Designing a minibinder for a DUF1684 domain-containing protein from Actinomycetes

Target sequence: MTLADTVTDVDAFARDWENWHETLEEGRRAPHGFLAYAGFHVLGAEPRRFDGVPGAWSTGEGGPVVELADGETLVIGGTPVTGRHEYGVIGERTFHSADHVTPEHGHVVVELSRRGGQDIVRPLRPDHVLRVGYRGTPAYAPDPRWVIEAVFEREQPRDIPISAAIPEITHTHSTPGRVRFTVDGASYALTLISRGPRVATLLFRDATSGVTTYAASRTLAVPLPDDSSDRVVLDFNRATNLQCAYTDYSPCPLAPPENHLPFAVEAGEKIPLDRTS

Starting binder: MDFLIVREIMQKYPSPYDLDDFLEEFEDYFLDEYLEDFDLDDFFDPEEYEELLKKYKQQAEDFYLEHLFF

Backbone model:
């Protein structure tokens, strides 16, 4: 490969990365994405009301309940609901949306979800200052040296506890195994978290964490090979921030201790420009 | 893209192992919306359609997998 070929490959690599990152950033700016979260309310047995959220919300053995006061309406599954609405027991990692159109905040979505064994209500407001003021996320210039070949070490699927950014929540995630790679002659094996049949997530920290990149964890999507191959590619240029880098209203999973790399991964997204809650 | 319809579709598919079924329903929705807006009916441009579908399908997939866990 000549110097001219190297520069040309680097330019094409950078353009592909920029196109990918622009698509990611466009998705982040969506009106009902995580930048619109305006609260994080853990439900208990006593009915409670939350600012900007219709109804009194509670949960128990029978699952979440909302009791709407006279004049309050939510749209659930396309149907206006008044009075008492019972959700039934909801599953871990599920969510349910209810629509609430207001003159003050436009189309608010009231999201009910179960995370770490807790039933949680979060309003999404498209006019939230975090969303409307979002200026994008800085990143390292993409560099082909951070495209690393690795070996997927398959393991019997098992559940592992993963700490969350919100201390009261502990996640349970499935792991399909580890990825192994070499940097400067040293071997590393990092634990993956399953994201369904075709993709896993690599949650990691490194020497840039808390210096140029988000202090807690960054994530890398890892497409899993089929049974005929153990080869995977780790493109750390595509490491991204989790929602909790931007907002206090997301219980993001954090990197397990074995995924704390002792060297600087000078690639991927950096500390966000703005953070409000 | 506004994720309202994605949120509606994904409630039917609460497991990450339902990803392909989710994406199939999203693609059916996207085609219907694209053709409805194309009521002027001069030309269907398959390259433009496929590029838009690829982008929005990726955004929908990313939203789906992320929001099942956050």
């Amino acid at each position: 490969m000549t110097l001219a070929d190297t520069v040309t490959d680097v330019d094409a690599f950078a353009r592909d990365w920029e196109n990918w990152h622009e698509t990611l950033e466009e998705g982040r700016r969506a009106p009902h994405g995580f930048l619109a979260y305006a609260g994080f309310h853990v439900l208990g047995a006593e009915p409670r009301r939350f600012d900007g959220v219709p109804g009194a919300w509670s949960t128990g053995e029978g699952g979440p309940v909302v009791e709407l006061a006279d004049g309050e309406t939510l749209v659930i599954g396309g149907t206006p609901v008044t009075g008492r609405h019972e959700y039934g027991v909801i599953g871990e990692r599920t969510f349910h949306s209810a629509d609430h159109v207001t003159p003050e905040h436009g189309h608010v979505v009231v999201e009910l979800s179960r995370r770490g064994g807790q039933d949680i209500v979060r309003p999404l407001r498209p006019d939230h200052v975090l969303r409307v003021g979002y200026r994008g996320t800085p990143a390292y210039a993409p560099d082909p040296r951070w495209v690393i070949e690795a070996v997927f070490e398959r393991e019997q699927p098992r559940d592992i506890p993963i700490s969350a950014a919100i201390p009261e929540i502990t996640h349970t995630h499935s792991t399909p195994g580890r990825v192994r790679f070499t940097v400067d002659g040293a071997s590393y094996a990092l634990t993956l978290i399953s994201r369904g049949p075709r993709v896993a997530t690599l949650l990691f920290r490194d020497a840039t964490s808390g210096v140029t990149t988000y202090a807690a964890s960054r994530t890398l999507a890892v497409p899993l090979p089929d049974d005929s191959s153990d080869r995977v590619v780790l493109d750390f240029n595509r490491a991204t921030n989790l929602q909790c880098a931007y907002t206090d209203y997301s219980p993001c999973p954090l990197a397990p201790p074995e995924n704390h790399l002792p060297f600087a991964v000078e690639a991927g997204e950096k500390i966000p420009l703005d953070r409000t809650s | 893209m506004d994720f309202l319809i994605v949120r509606e579709i994904m409630q039917k598919y609460p497991s990450p192992y339902d990803l392909d079924d989710f994406l199939e329903e999203f693609e059916d929705y996207f085609l219907d919306e694209y053709l409805e807006d194309f009521d002027l009916d001069d030309f269907f441009d398959p390259e433009e359609y496929e590029e838009l579908l690829k982008k929005y399908k990726q955004q929908a997939e990313d939203f789906y997998l992320e929001h099942l866990f956050f």

All structures and binding outcomes here are computed predictions, and none has been checked by experiment.

1. Q: What does L4M + R7L do in the binder's first helix? A: It is predicted to bind worse, so the starting design stays. Leu4 lay against the target's His32 and His107, and Arg7 formed a salt bridge with its Glu111. The variant adopts another pose, with Met4 against the target's Pro223 and Leu7 only grazing its Ala221. Leucine cannot pair with a charge, but either replacement could have moved the binder.

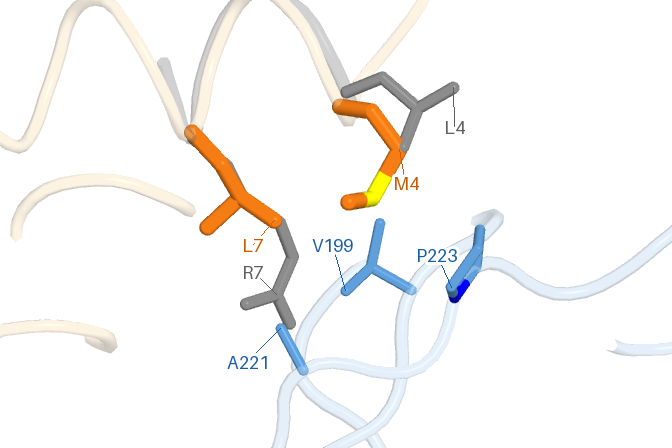
L4M + R7L near the target's Val199, Ala221 and Pro223, with the old binder laid onto the new pose, old side chains gray, new ones orange and target residues blue. Dashes in these pictures mark polar contacts in a single prediction; the text counts only contacts that most of the models share.

2. Q: How does P16L + F69K fare, in the binder's first loop and third helix? A: The prediction is about level, and neither is kept. Leu16 retains proline's contact with the target's Arg195 but loses Gly196. Phe69 rested against the target's Arg93, His173 and Arg195. Lys69 meets Arg195 and Thr201 and hydrogen-bonds to His173 through its backbone, suggesting that a ring is optional here.

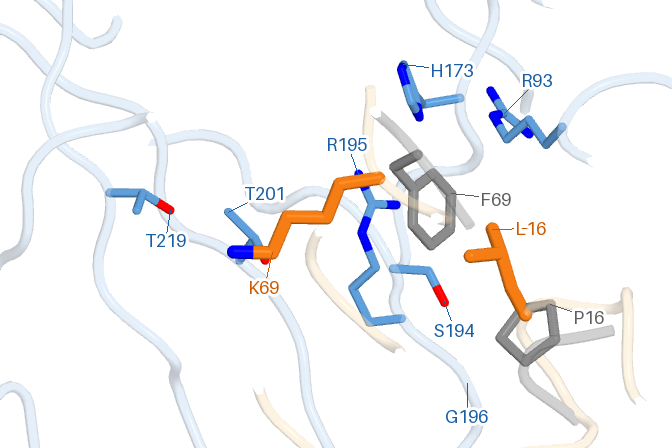
P16L + F69K with the target's Arg93, His173, Arg195, Gly196 and Thr201.

3. Q: What about Q11E + K55R, in the first and third helices? A: Predicted binding is essentially unchanged, so the starting design remains. Glu11 keeps glutamine's hydrogen bond to the backbone of the target's Ser97 but leaves His96. Arg55 preserves lysine's salt bridge to the target's Glu26 and adds a hydrogen bond to Thr23. These differences may offset each other.

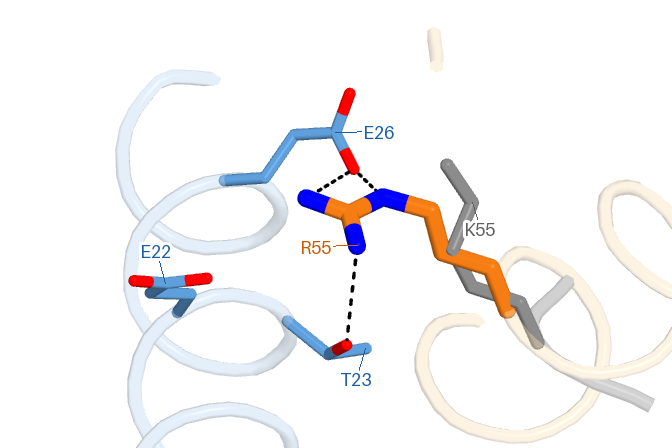
K55R with the target's Glu22, Thr23 and Glu26.

4. Q: What follows from L4Y + L68F, which puts a ring near each end of the binder? A: The model sees little difference, and both are dropped. Tyr4 keeps leucine's contacts with the target's His32 and His107 and also reaches Asp99. Phe68, like the leucine before it, only skims the target near Arg93. The extra bulk seems to fit without adding much.

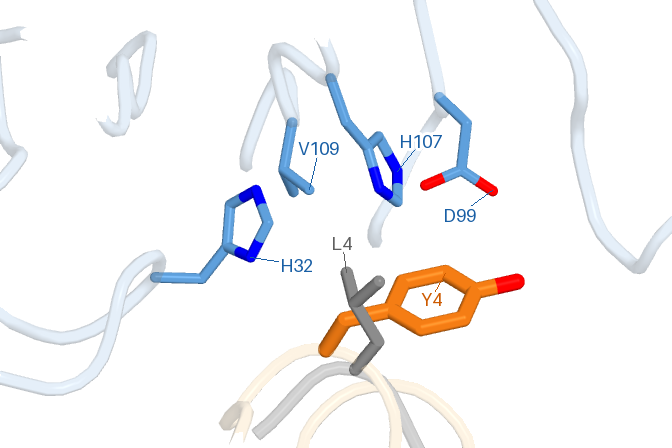
L4Y with the target's His32, Asp99, His107 and Val109.

5. Q: And M1L + K55R, at the binder's N-terminus and in its third helix? A: This comes out ahead in the prediction and becomes the best design so far. Residue 1 hardly meets the target either way. Arg55 again bridges to the target's Glu26 and bonds to Thr23, as its branched, charged tip allows. Unlike in variant 3, the binder keeps Gln11, which now touches the target's Phe95. That may matter, though neither variant isolates the arginine.

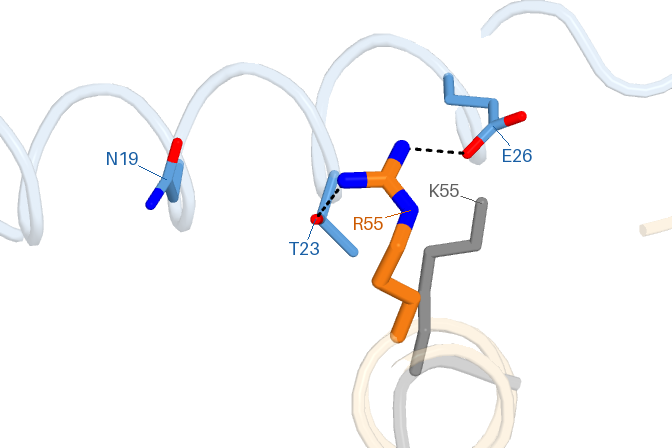
K55R with the target's Asn19, Thr23 and Glu26.

6. Q: What does Q59V + D62H do along the third helix? A: It brings a predicted gain, and both replacements are carried forward. Gln59 hydrogen-bonded to the target's Glu26 and the backbone of Thr23, whereas Val59 nestles against Thr23 and Leu24. Asp62 scarcely reached the target's Leu24, but His62 rests on it and on Thr240. Covering this greasy leucine plausibly outweighs the lost polar contacts, which include the salt bridge from the binder's Arg55.

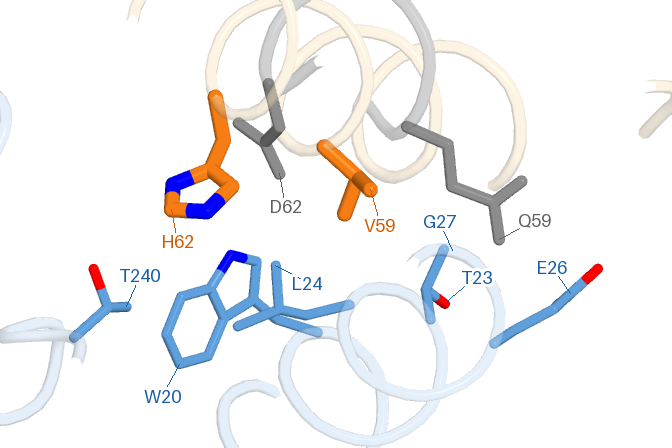
Q59V + D62H with the target's Thr23, Leu24, Glu26 and Thr240.

7. Q: How does V59W + H67R fare in the same helix? A: It is less likely to bind, by the model, and is set aside. Trp59 bonds to the backbone of the target's Thr23 but gives up valine's contact with Leu24. His67 made a backbone hydrogen bond to the target's Arg115. Arg67 instead pairs with the target's Glu111 and bonds to Tyr37, while bringing positive charge close to Arg115 and Arg122. Repulsion or the lost leucine contact could be responsible.

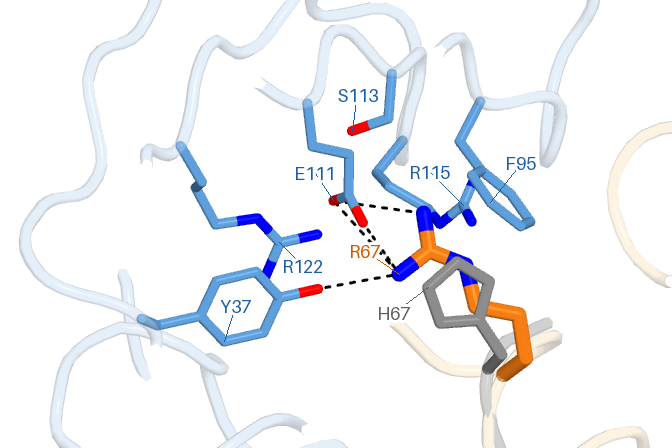
H67R with the target's Tyr37, Phe95, Glu111, Arg115 and Arg122.

8. Q: What comes of R55H + L65V, also in the third helix? A: A predicted loss, leaving variant 6 in place. Arg55 stretched across the target's Asn19, Trp20 and Thr23. The shorter His55 touches Thr23 and bonds to Glu26 but leaves the other two. Val65 meets the target's Arg195 just as leucine did, so reduced reach at position 55 is a plausible cause.

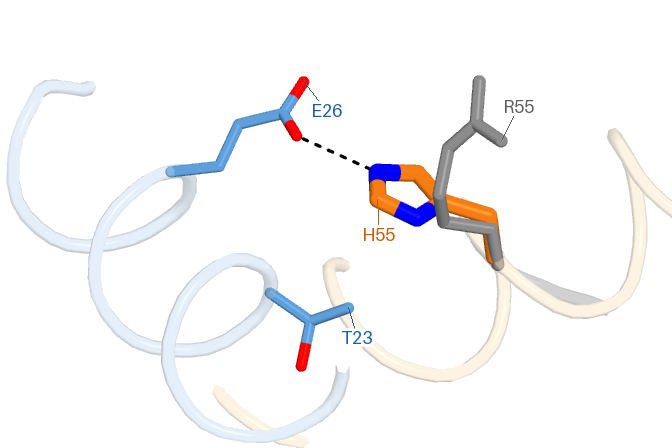
R55H with the target's Thr23 and Glu26, the old binder laid onto the new pose.

9. Q: What about R7F + Y17N, in the first helix and the loop after it? A: The prediction holds roughly steady, and neither is adopted. Phe7 trades arginine's contacts with the target's Phe95, Ser97 and Glu111 for Ala30 and Gly33. Asn17 has no lasting contact where tyrosine covered the target's Gly196 and Pro197. The contacts do not readily explain the tie, but the Arg7 salt bridge appears dispensable in this setting.

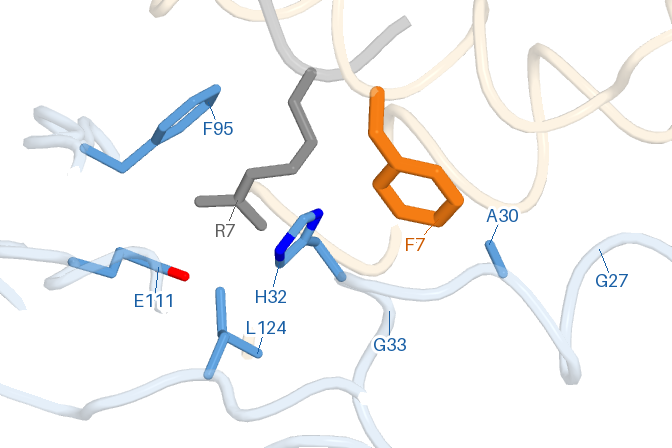
R7F with the target's Ala30, Gly33, Phe95 and Glu111.

10. Q: What happens with F63I + E66K, late in the third helix? A: The variant is predicted to bind worse and is discarded. Phe63 spread over the target's Leu24, Gly27 and Arg28, while Ile63 merely brushes Gly27. Glu66 hydrogen-bonded to both the backbone and side chain of the target's Gln243, and Lys66 turns to Thr219, Thr240 and Asn241. The new bonds apparently do not compensate for the lost ring and Gln243 contacts.

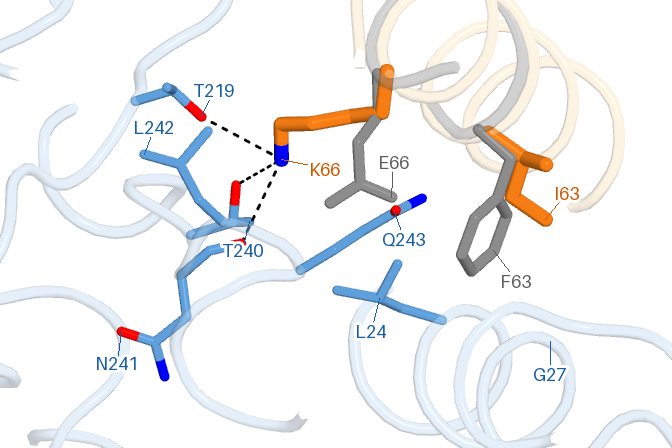
F63I + E66K with the target's Leu24, Gly27, Thr219, Thr240 and Gln243.

11. Q: How does E61D + L68V, shortening two third-helix side chains, turn out? A: It falls far behind in the prediction, so variant 6 stands. Glu61 only grazed the target's Val199, whereas Asp61 forms a salt bridge with Arg195. Position 68 moves from the target's Arg93 to Phe95 and Arg115. The pose shifts, and the binder's Pro14 and Tyr17 lose contact with the target's Thr94 and Pro197. Local contacts do not explain so large a drop, though the shift may.

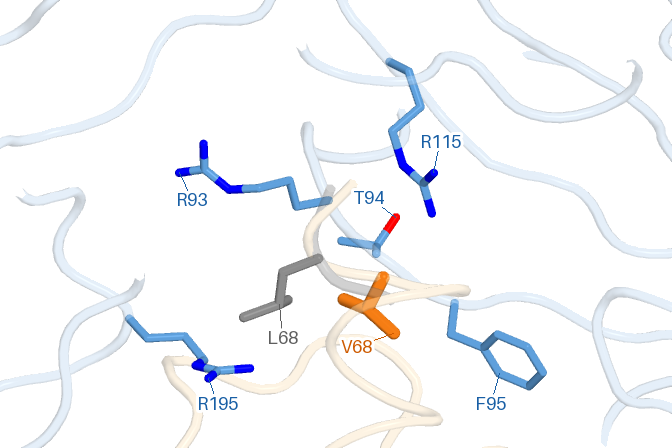
L68V with the target's Arg93, Phe95 and Arg115.

12. Q: And M10N + E66T, in the first and third helices? A: The predicted loss is large, and neither is retained. Asn10 still touches the target's Phe95 and adds a bond to the backbone of Arg93, but a small amide is probably a poorer partner for that ring than methionine. Thr66 meets the target's Leu242 and loses the bonds to Gln243. As with Lys66, leaving Gln243 accompanies a decline, though another replacement could share the blame.

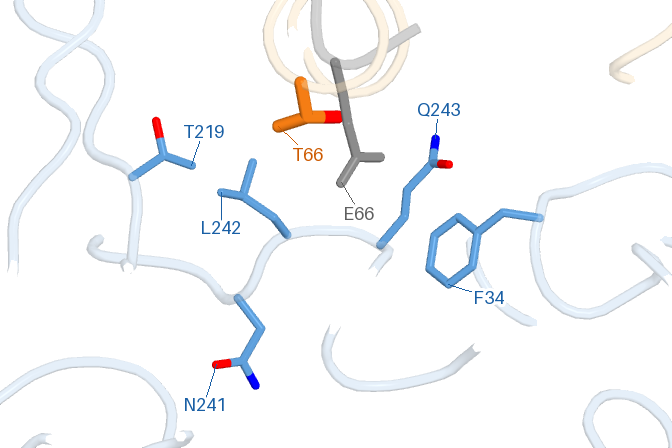
E66T with the target's Leu242 and Gln243.

13. Q: What does L1M + F3W do at the binder's N-terminal end? A: It is more likely to bind, by the model, and becomes the best design so far. The restored Met1 stays at the fringe of the interface. Phe3 lay against the target's Ala30, His32 and Gly33. Trp3 covers Gly27 and Ala30 and hydrogen-bonds to Glu26. Tryptophan offers a broad face and a ring NH that phenylalanine lacks, making it the likelier contributor.

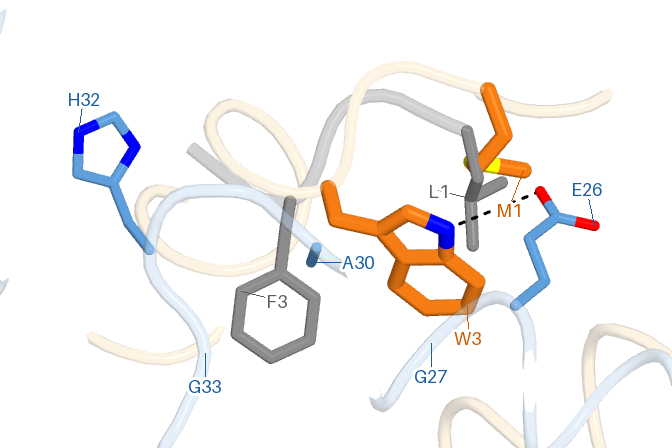
L1M + F3W with the target's Glu26, Gly27, Ala30, His32 and Gly33.

14. Q: What about L68F + F69N, at the end of the third helix? A: It is predicted to bind about as well, so variant 13 stays. Leu68 made a backbone bond to the target's Arg115, while Phe68 settles against Arg93 and Arg195, which Phe69 used to cover. Asn69 bonds to the target's Arg195 and touches Leu242. The new ring may partly take over from the old one.

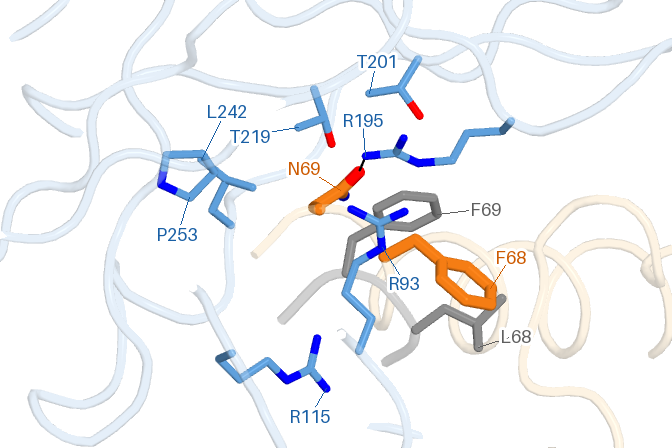
L68F + F69N with the target's Arg93, Arg115, Arg195 and Leu242.

15. Q: How does V59N + F69Q, adding two amides to that helix, fare? A: The model predicts much worse binding, and both are dropped. Asn59 remains against the target's Thr23 and Leu24 and bonds to the latter's backbone. Gln69 leaves the target's Arg93 but bonds to Arg195. Since earlier variants tolerated polar residues at position 69, a polar group against Leu24 is the stronger suspect. The binder's Trp3 also loses its bond to the target's Glu26.

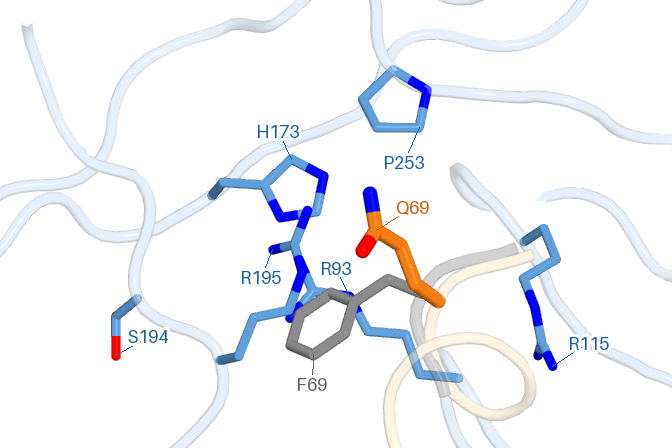
F69Q with the target's Arg93, His173, Arg195 and Pro253.

16. Q: What comes of L19F + R55K, in the second and third helices? A: It comes out behind in the prediction and is not kept. The binder's Leu19 leaned on the target's Arg198, which Phe19 hardly reaches. Arg55 lay across the target's Asn19 and Trp20, while Lys55 only skims Asn19. Lysine keeps the charge but lacks arginine's flat tip, so lost surface contact at either position may explain the result.

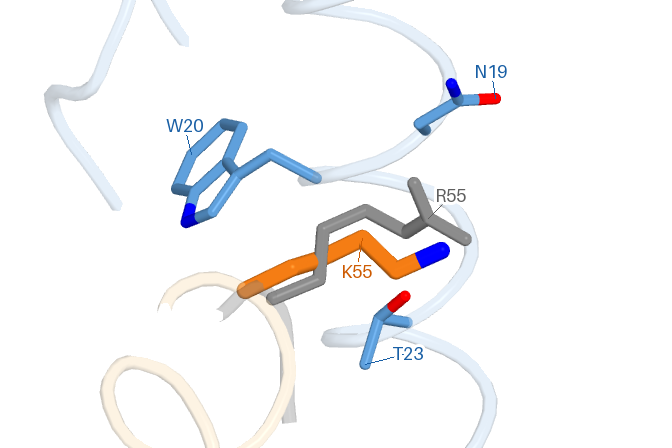
R55K with the target's Asn19, Trp20 and Thr23.

The best design overall is variant 13, which carries F3W + K55R + Q59V + D62H. It is predicted to bind far better than the starting binder, with a confidently modelled interface.

Final binder: MDWLIVREIMQKYPSPYDLDDFLEEFEDYFLDEYLEDFDLDDFFDPEEYEELLKRYKQVAEHFYLEHLFF

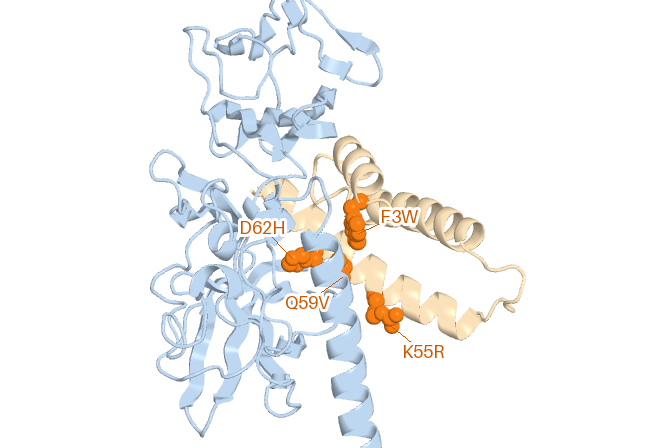
The whole final complex, with the target pale blue, the binder pale orange and side chains that differ from the start as orange spheres.

What does this target want? Because replacements came in pairs, preferences at single positions are inferences. The predictions favor close coverage of the target's helical stretch from Asn19 to Ala30. On the binder, that means tryptophan at position 3, a long arginine at 55, compact nonpolar valine at 59, and rings at 62 and 63 to help cover the target's Leu24.

They also favor keeping the binder's Glu66 bonded to the target's Gln243, Met10 against its Phe95, and Leu19 against its Arg198. The binder's Phe70, never varied, rests on the target's Leu242, Cys252 and Pro253. Binder position 69 looks more forgiving, and position 68 accepts leucine or phenylalanine.

The predictions argue against bulky or polar residues at binder position 59, shorter ones at 55, and added positive charge at 67 beside the target's arginines. A new salt bridge or hydrogen bond is not enough on its own: several variants gain one and still lose predicted binding.